Side-chain changes in a minibinder against a Sphingomonas PilZ domain-containing protein

A phenylalanine in a loop near the C-terminus marks the site examined here on the target, a PilZ domain-containing protein from Sphingomonas. The site also takes in a helix and a tryptophan-bearing loop. All structures and binding outcomes below come from computation, and none from experiment.

Target sequence: MSVRFQEPRLATELPAAMILDEGAPIEAALVNFSRHGFRLHVEGRYQAGETFRLEVAGWPRLVGRVIWSDKGRIGCLFDEPPSGKVFTAMCASATGFDRAAF

Starting binder, 70 residues: SKEDRDVVKVLKMAIKANKINIKKAKKIAKEAKKAGDKEKYKRAKKELKIAKRGLKRAKKLLKEQLKSMQ

Folding the sequences together gives this model.
């Protein structure tokens, strides 16, 4: 049994950007997400409680909050979770091409 | 509404992403077959089916969304 943030989760590695306040976009990878949370692979250390804008191509503007940070990984919650309709569309856009299989 | 516009934008990206993945999976399958790599070929064909199914679903969802906005 493997439940990380919220069920269901899509295992994906989508290009993403993490944008702190007035900072330049930081390149990241969106590893997985649920209706209420997500995990990023991103360089650096971040404090729990920090907020940032999450950018994924085609997605609406989303604000994340760091829950934990561990050597290139952060676990996050959405400050304002997407609606069910938007979440369904986000799932459809996260195709999950399994690069590890190749 | 903003929500309706967000959904359309995300679904259009979903269509684009699945089309890209179809092309990638076909290319990998072709190369794997030429190299005699049966395991890679099987995995590429599986990814191709997933991407084709995803494209069909994304197109269906977009059509339904646009109809609901008329």
């Amino acid at each position: 049994m493997s439940v990380r943030f919220q069920e269901p989760r899509l295992a994906t590695e989508l290009p993403a950007a993490m944008i702190l306040d007035e900072g330049a976009p930081i390149e990241a990878a969106l590893v997985n997400f649920s209706r209420h949370g997500f995990r990023l692979h991103v360089e650096g250390r971040y404090q729990a409680g920090e907020t940032f804008r999450l950018e994924v191509a085609g997605w609406p503007r989303l604000v994340g909050r760091v829950i934990w940070s561990d050597k290139g990984r952060i676990g996050c919650l959405f400050d304002e979770p997407p609606s069910g309709k938007v979440f369904t569309a986000m799932c459809a856009s996260a195709t999950g091409f399994d690069r590890a299989a190749f | 509404s903003k929500e309706d516009r967000d959904v359309v934008k995300v679904l259009k990206m979903a269509i684009k992403a699945n089309k890209i993945n179809i092309k990638k999976a076909k290319k990998i399958a072709k190369e794997a077959k030429k190299a005699g790599d049966k395991e890679k070929y099987k995995r590429a064909k599986k990814e191709l089916k997933i991407a084709k199914r995803g494209l069909k679903r994304a197109k269906k969802l977009l059509k339904e969304q646009l109809k609901s906005m008329q």

The binder's first helix runs from target S83 and K85, past W59 and A89, to that phenylalanine, F97. Its second helix meets target F97, A101 and F102. Each step mutates the incumbent, the best binder so far, and is compared with it.

Step 1 makes L61V, and predicted binding is much weaker. The leucine, on the second helix, only grazes target T88 and A92, and valine keeps no stable contact. Binder V10 also loses target M90, and binder A14 loses target A92. Leucine may help seat the binder's helices, a job for which the shorter, β-branched valine is less suited.

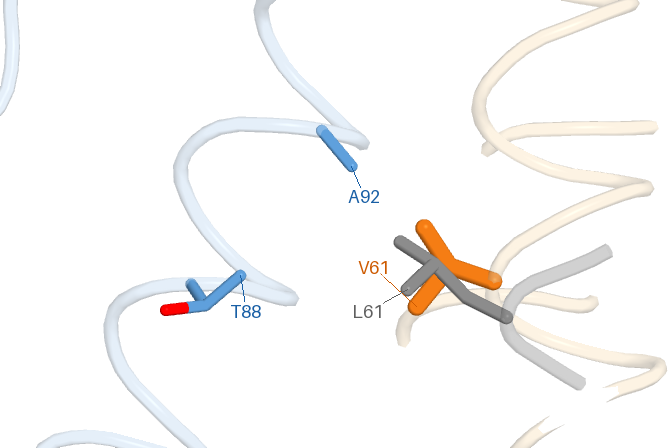
L61V beside target T88 and A92, with the old side chain gray, the new one orange and target residues blue. The close-ups each come from a single predicted structure, whose polar contacts are dashed; only those that persist from model to model count as bonds in the text.

In step 2, E3L underperforms heavily in silico. The glutamate, early in the first helix, hydrogen-bonds to target S83 and rests against K85. Leucine does neither, the binder shifts, and contacts with target G58, P60 and F102 go too. This polar patch seems to need a polar partner.

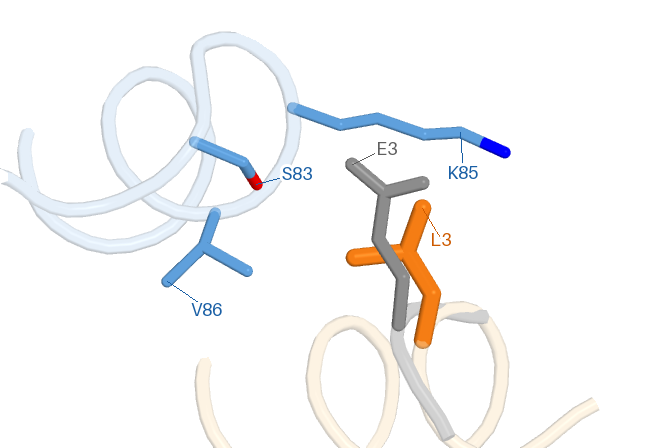
E3L with target S83, K85 and V86.

Step 3 tries R43N, and the modelled interface deteriorates. From the second helix, arginine hydrogen-bonds to the backbone of target A101 and lies against A101 and F102. Asparagine, probably too short, holds neither. The binder moves and its A44 leaves target F102.

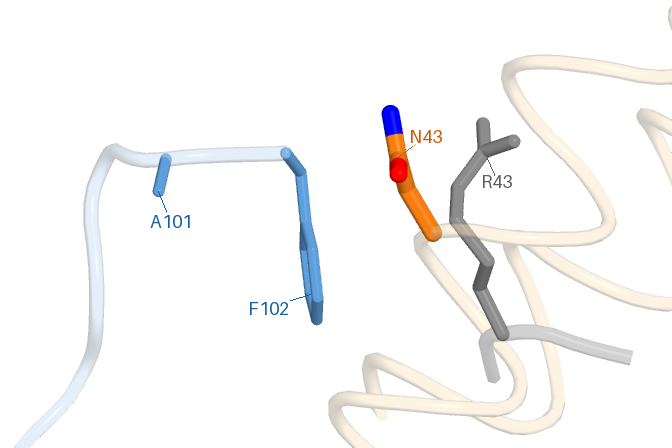
R43N with target A101 and F102.

With D6E/V10I in step 4, predicted binding is essentially unchanged. Either acid at binder position 6 touches target P60. Isoleucine retains the valine's contacts with target W59, A89 and M90 and adds P60. Losses elsewhere, including the hydrogen bond from binder Q65 to target K85, may offset this. Neither mutation is kept.

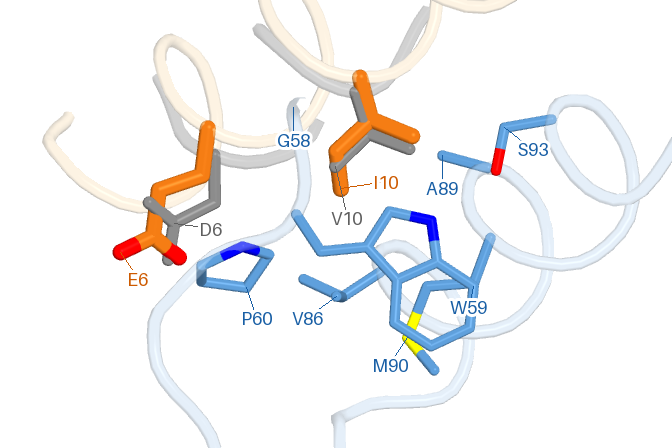
D6E/V10I among target G58, W59, P60, V86, A89, M90 and S93.

Step 5 pairs A14V/L61S, which underperforms severely in silico, with no reliable binding geometry. Binder A14 sits against target A92 and S93, where valine may be too bulky, while serine removes the leucine that proved sensitive in step 1. Either mutation could be responsible.

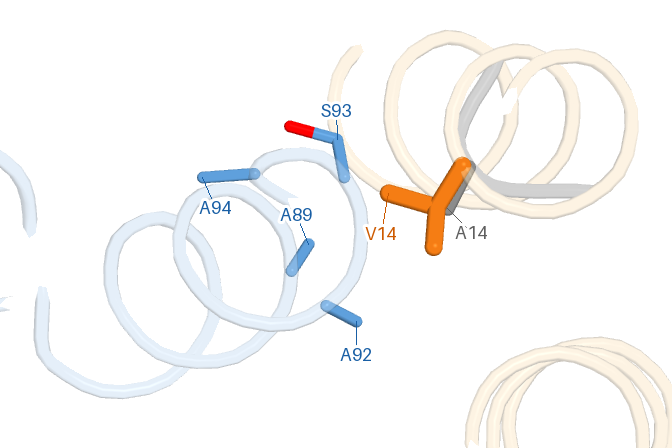
A14V laid onto the earlier design's pose, with target A89, A92, S93 and A94.

Step 6 introduces M13F/I50K, and the modelled interface improves. Phenylalanine covers target A57 and G58 as methionine did, perhaps offering that flat backbone a broader face. On the second helix, an isoleucine that only brushed target T95 becomes a lysine that hydrogen-bonds to the backbone of G96. The credit cannot be divided, and both mutations enter the incumbent.

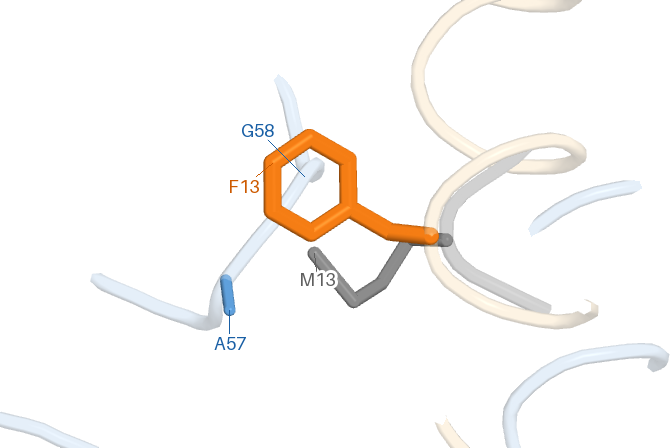
M13F against target A57 and G58.

I28V, in step 7, leaves predicted binding about level. The isoleucine, late in the first helix, touches target F97 and F102, whereas the smaller valine reaches only F102. Binder R43 also loses target F102. These contacts appear dispensable, but the incumbent stays.

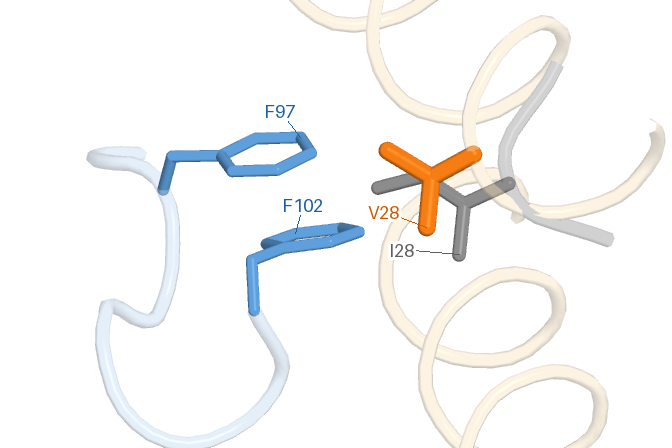
I28V with target F97 and F102.

Step 8 makes I28R/K40I and performs on a par with the incumbent in silico. Neither new side chain holds the target, so the old contacts with its F97 and F102 disappear. Binder N21 and K24 also leave target F97, and binder R43 loses its hydrogen bond. The contacts do not explain this tolerance, which cautions against blaming step 3 on that bond alone. The pair is dropped.

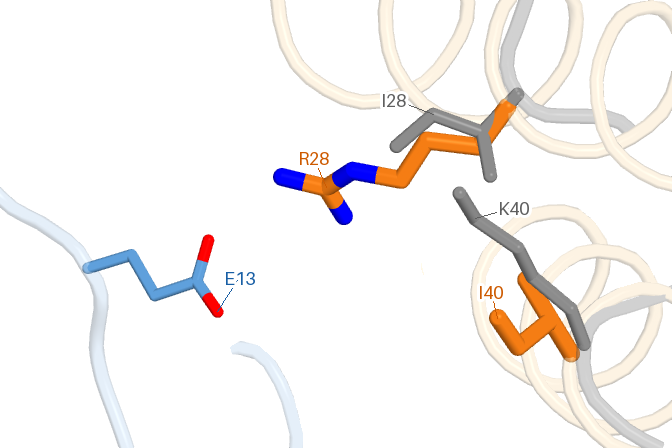
I28R/K40I near target E13, with the old binder laid onto the new pose.

Step 9 tests V10I alone, and the modelled interface is neither better nor worse. The extra methylene again reaches target P60, while binder K9 loses target G58. The hydrophobic patch around target W59 seems to accept either branched side chain, and valine remains.

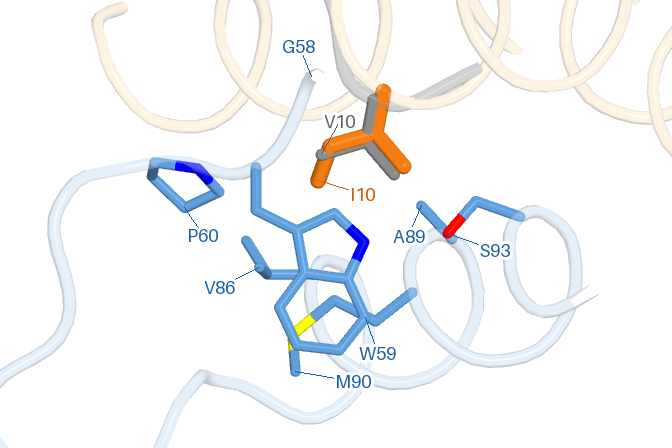
V10I among target G58, W59, P60, V86, A89, M90 and S93.

Predicted binding is weaker with N21V/K40G in step 10. In the incumbent, the asparagine hydrogen-bonds to the backbone of target T95 and touches F97; valine only skims T95. Glycine gives up the lysine's contact with target F102, and other contacts with F97 and A101 lapse. Since K40 was replaced without net cost in step 8, suspicion falls on N21V, although glycine could also loosen the second helix.

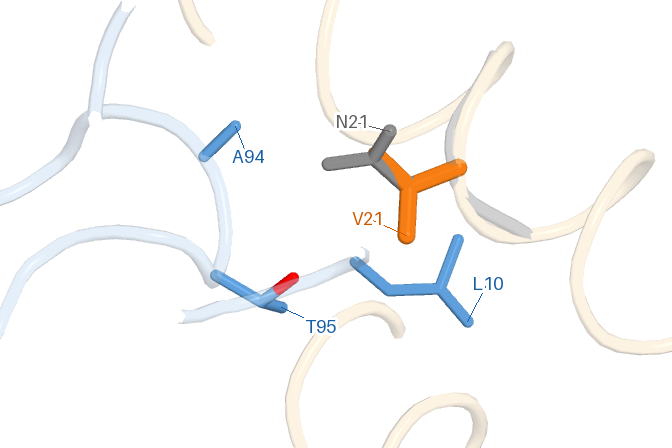
N21V with target L10, A94 and T95, the old binder laid onto the new pose.

Step 11 combines V10D/A25V, and the modelled interface deteriorates drastically, leaving no dependable placement. Aspartate would bury a charge where valine meets target W59, A89 and M90, a likely cause. Valine at binder position 25 might also crowd target F97, which the alanine touches, and the effects are not separated.

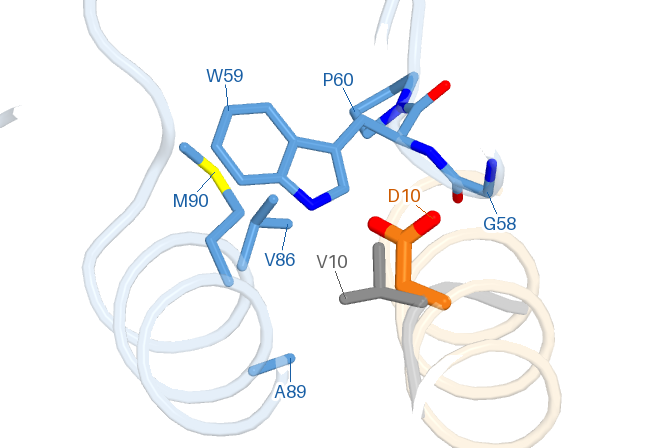
V10D laid onto the earlier design's pose, with target G58, W59, P60, V86, A89 and M90.

In step 12, R57Q roughly ties in silico. The arginine, on the second helix, has only a glancing contact with target C91, and glutamine has no lasting one. Little seems to be at stake, and arginine is retained.

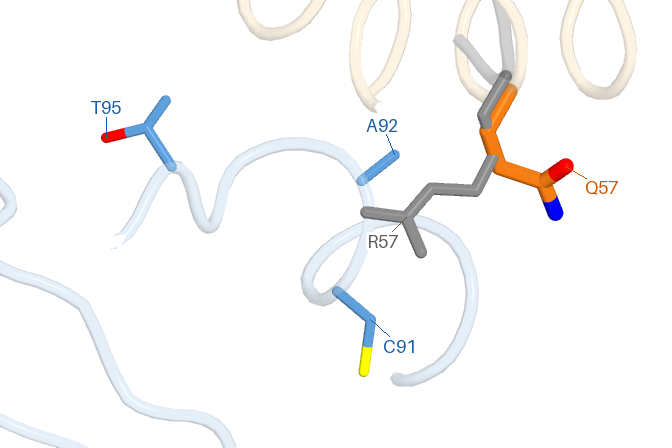
R57Q near target C91, A92 and T95.

Step 13 brings together V10I/K24L/I28V, and predicted binding is stronger. Isoleucine again adds target P60, and valine keeps only target F102. At binder position 24, a lysine lying against target F97 becomes a leucine touching R99 and F102. Binder A51 gains target F97, and binder R57 gains target A92. V10I and I28V were each neutral alone, which points to K24L, plausibly because leucine suits the aromatic rings and removes a positive charge near target R99. It is never tested singly, however, so the three may cooperate. All are carried forward.

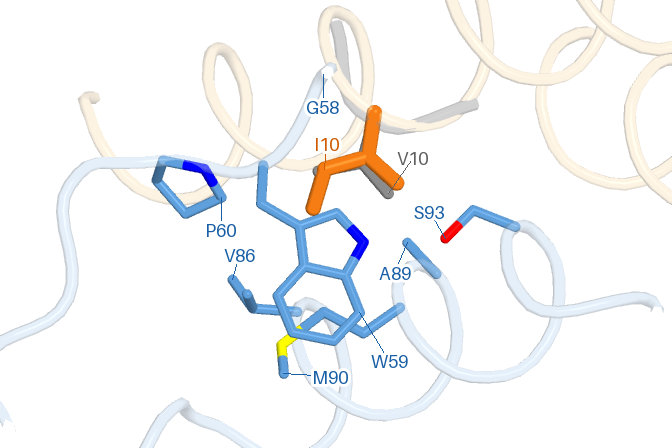
V10I with target G58, W59, P60, V86, A89, M90 and S93.

Step 14, N21D, underperforms in silico. Aspartate preserves the contact with target F97 and gains a salt bridge to target R99, but binder L24 loses target F102 and binder A51 loses target F97. The ion pair may not repay the disturbed packing or the cost of a charge beside an aromatic ring. Together with step 10, this suggests a neutral polar residue fits best.

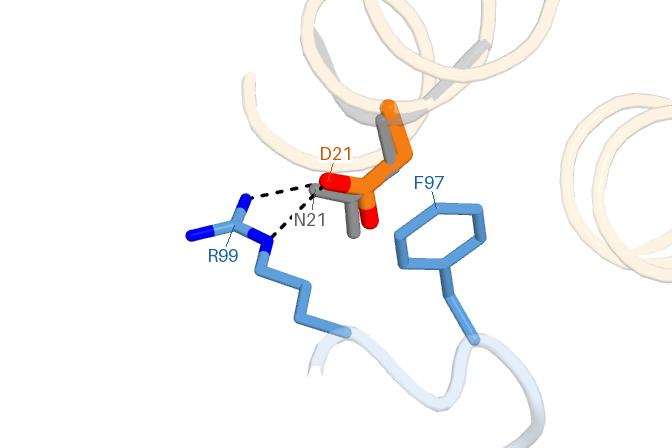
N21D with target F97 and R99.

Under V7N/E47Q in step 15, predicted binding is far weaker, and no trustworthy complex emerges. Asparagine puts a polar group where valine meets target K85 and V86. The glutamate touches target F97, D98 and F102 and hydrogen-bonds to the D98 backbone. Glutamine should relieve the repulsion from that aspartate but may be a poorer acceptor. Which mutation does the damage is unresolved.

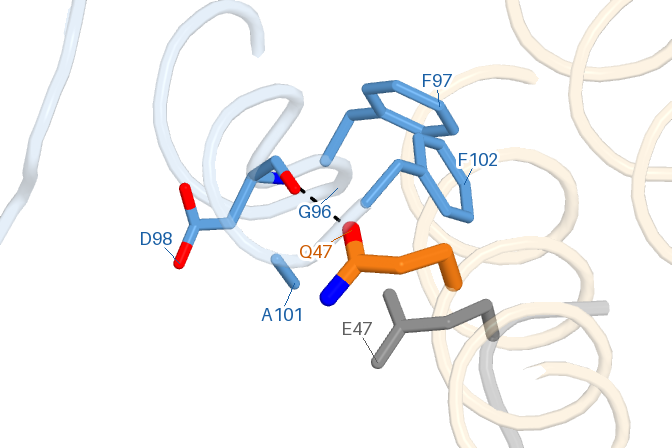
E47Q laid onto the earlier design's pose, with target G96, F97, D98, A101 and F102.

Step 16 makes N18S, and the modelled interface improves. Both asparagine and serine, midway along the first helix, make only marginal contact with target T95, although binder E47 now reaches target A101. The smaller side chain may let the target loop settle, but the contacts say little about the gain. Serine is kept.

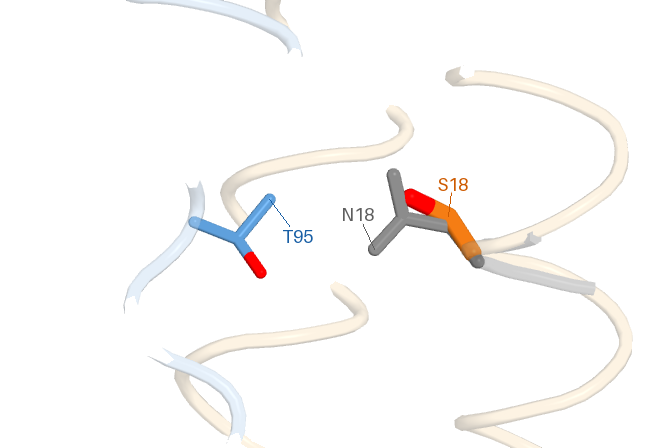
N18S beside target T95.

The best design overall carries V10I/M13F/N18S/K24L/I28V/I50K. It greatly outperforms the starting binder in silico, and its interface is predicted with confidence.

Final binder: SKEDRDVVKILKFAIKASKINIKLAKKVAKEAKKAGDKEKYKRAKKELKKAKRGLKRAKKLLKEQLKSMQ

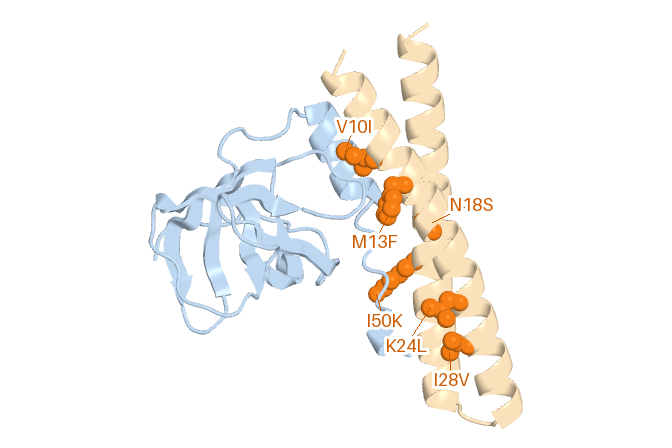
The whole final complex, with the target pale blue, the binder pale orange and side chains that differ from the start as orange spheres.

For this target, the predictions favor two hydrophobic patches edged by polar contacts. At the first, binder V7 meets target V86, valine or isoleucine at binder position 10 faces target W59, A89 and M90, and binder F13 covers target A57 and G58. Binder A14 stays small and L61 stays leucine. At the second, binder L24, A25, V28, A44 and A51 surround target F97 and F102, with a neutral amide at binder position 21 and a small serine at 18. Along the edges, binder E3 and D4 engage target S83 and K85, while the long side chains of binder R43, E47 and K50 reach the backbone of target A101, D98 and G96. Binder positions 6, 28, 40 and 57 appear more forgiving.

The predictions argue against leucine at binder position 3, a shortened side chain at 43 or 61, and an acid at 21, even one that forms a salt bridge. On the less certain evidence of paired mutations, they also discourage charge at 10, polarity at 7, valine at 21, added bulk at 14 or 25, and loss of the acid at 47.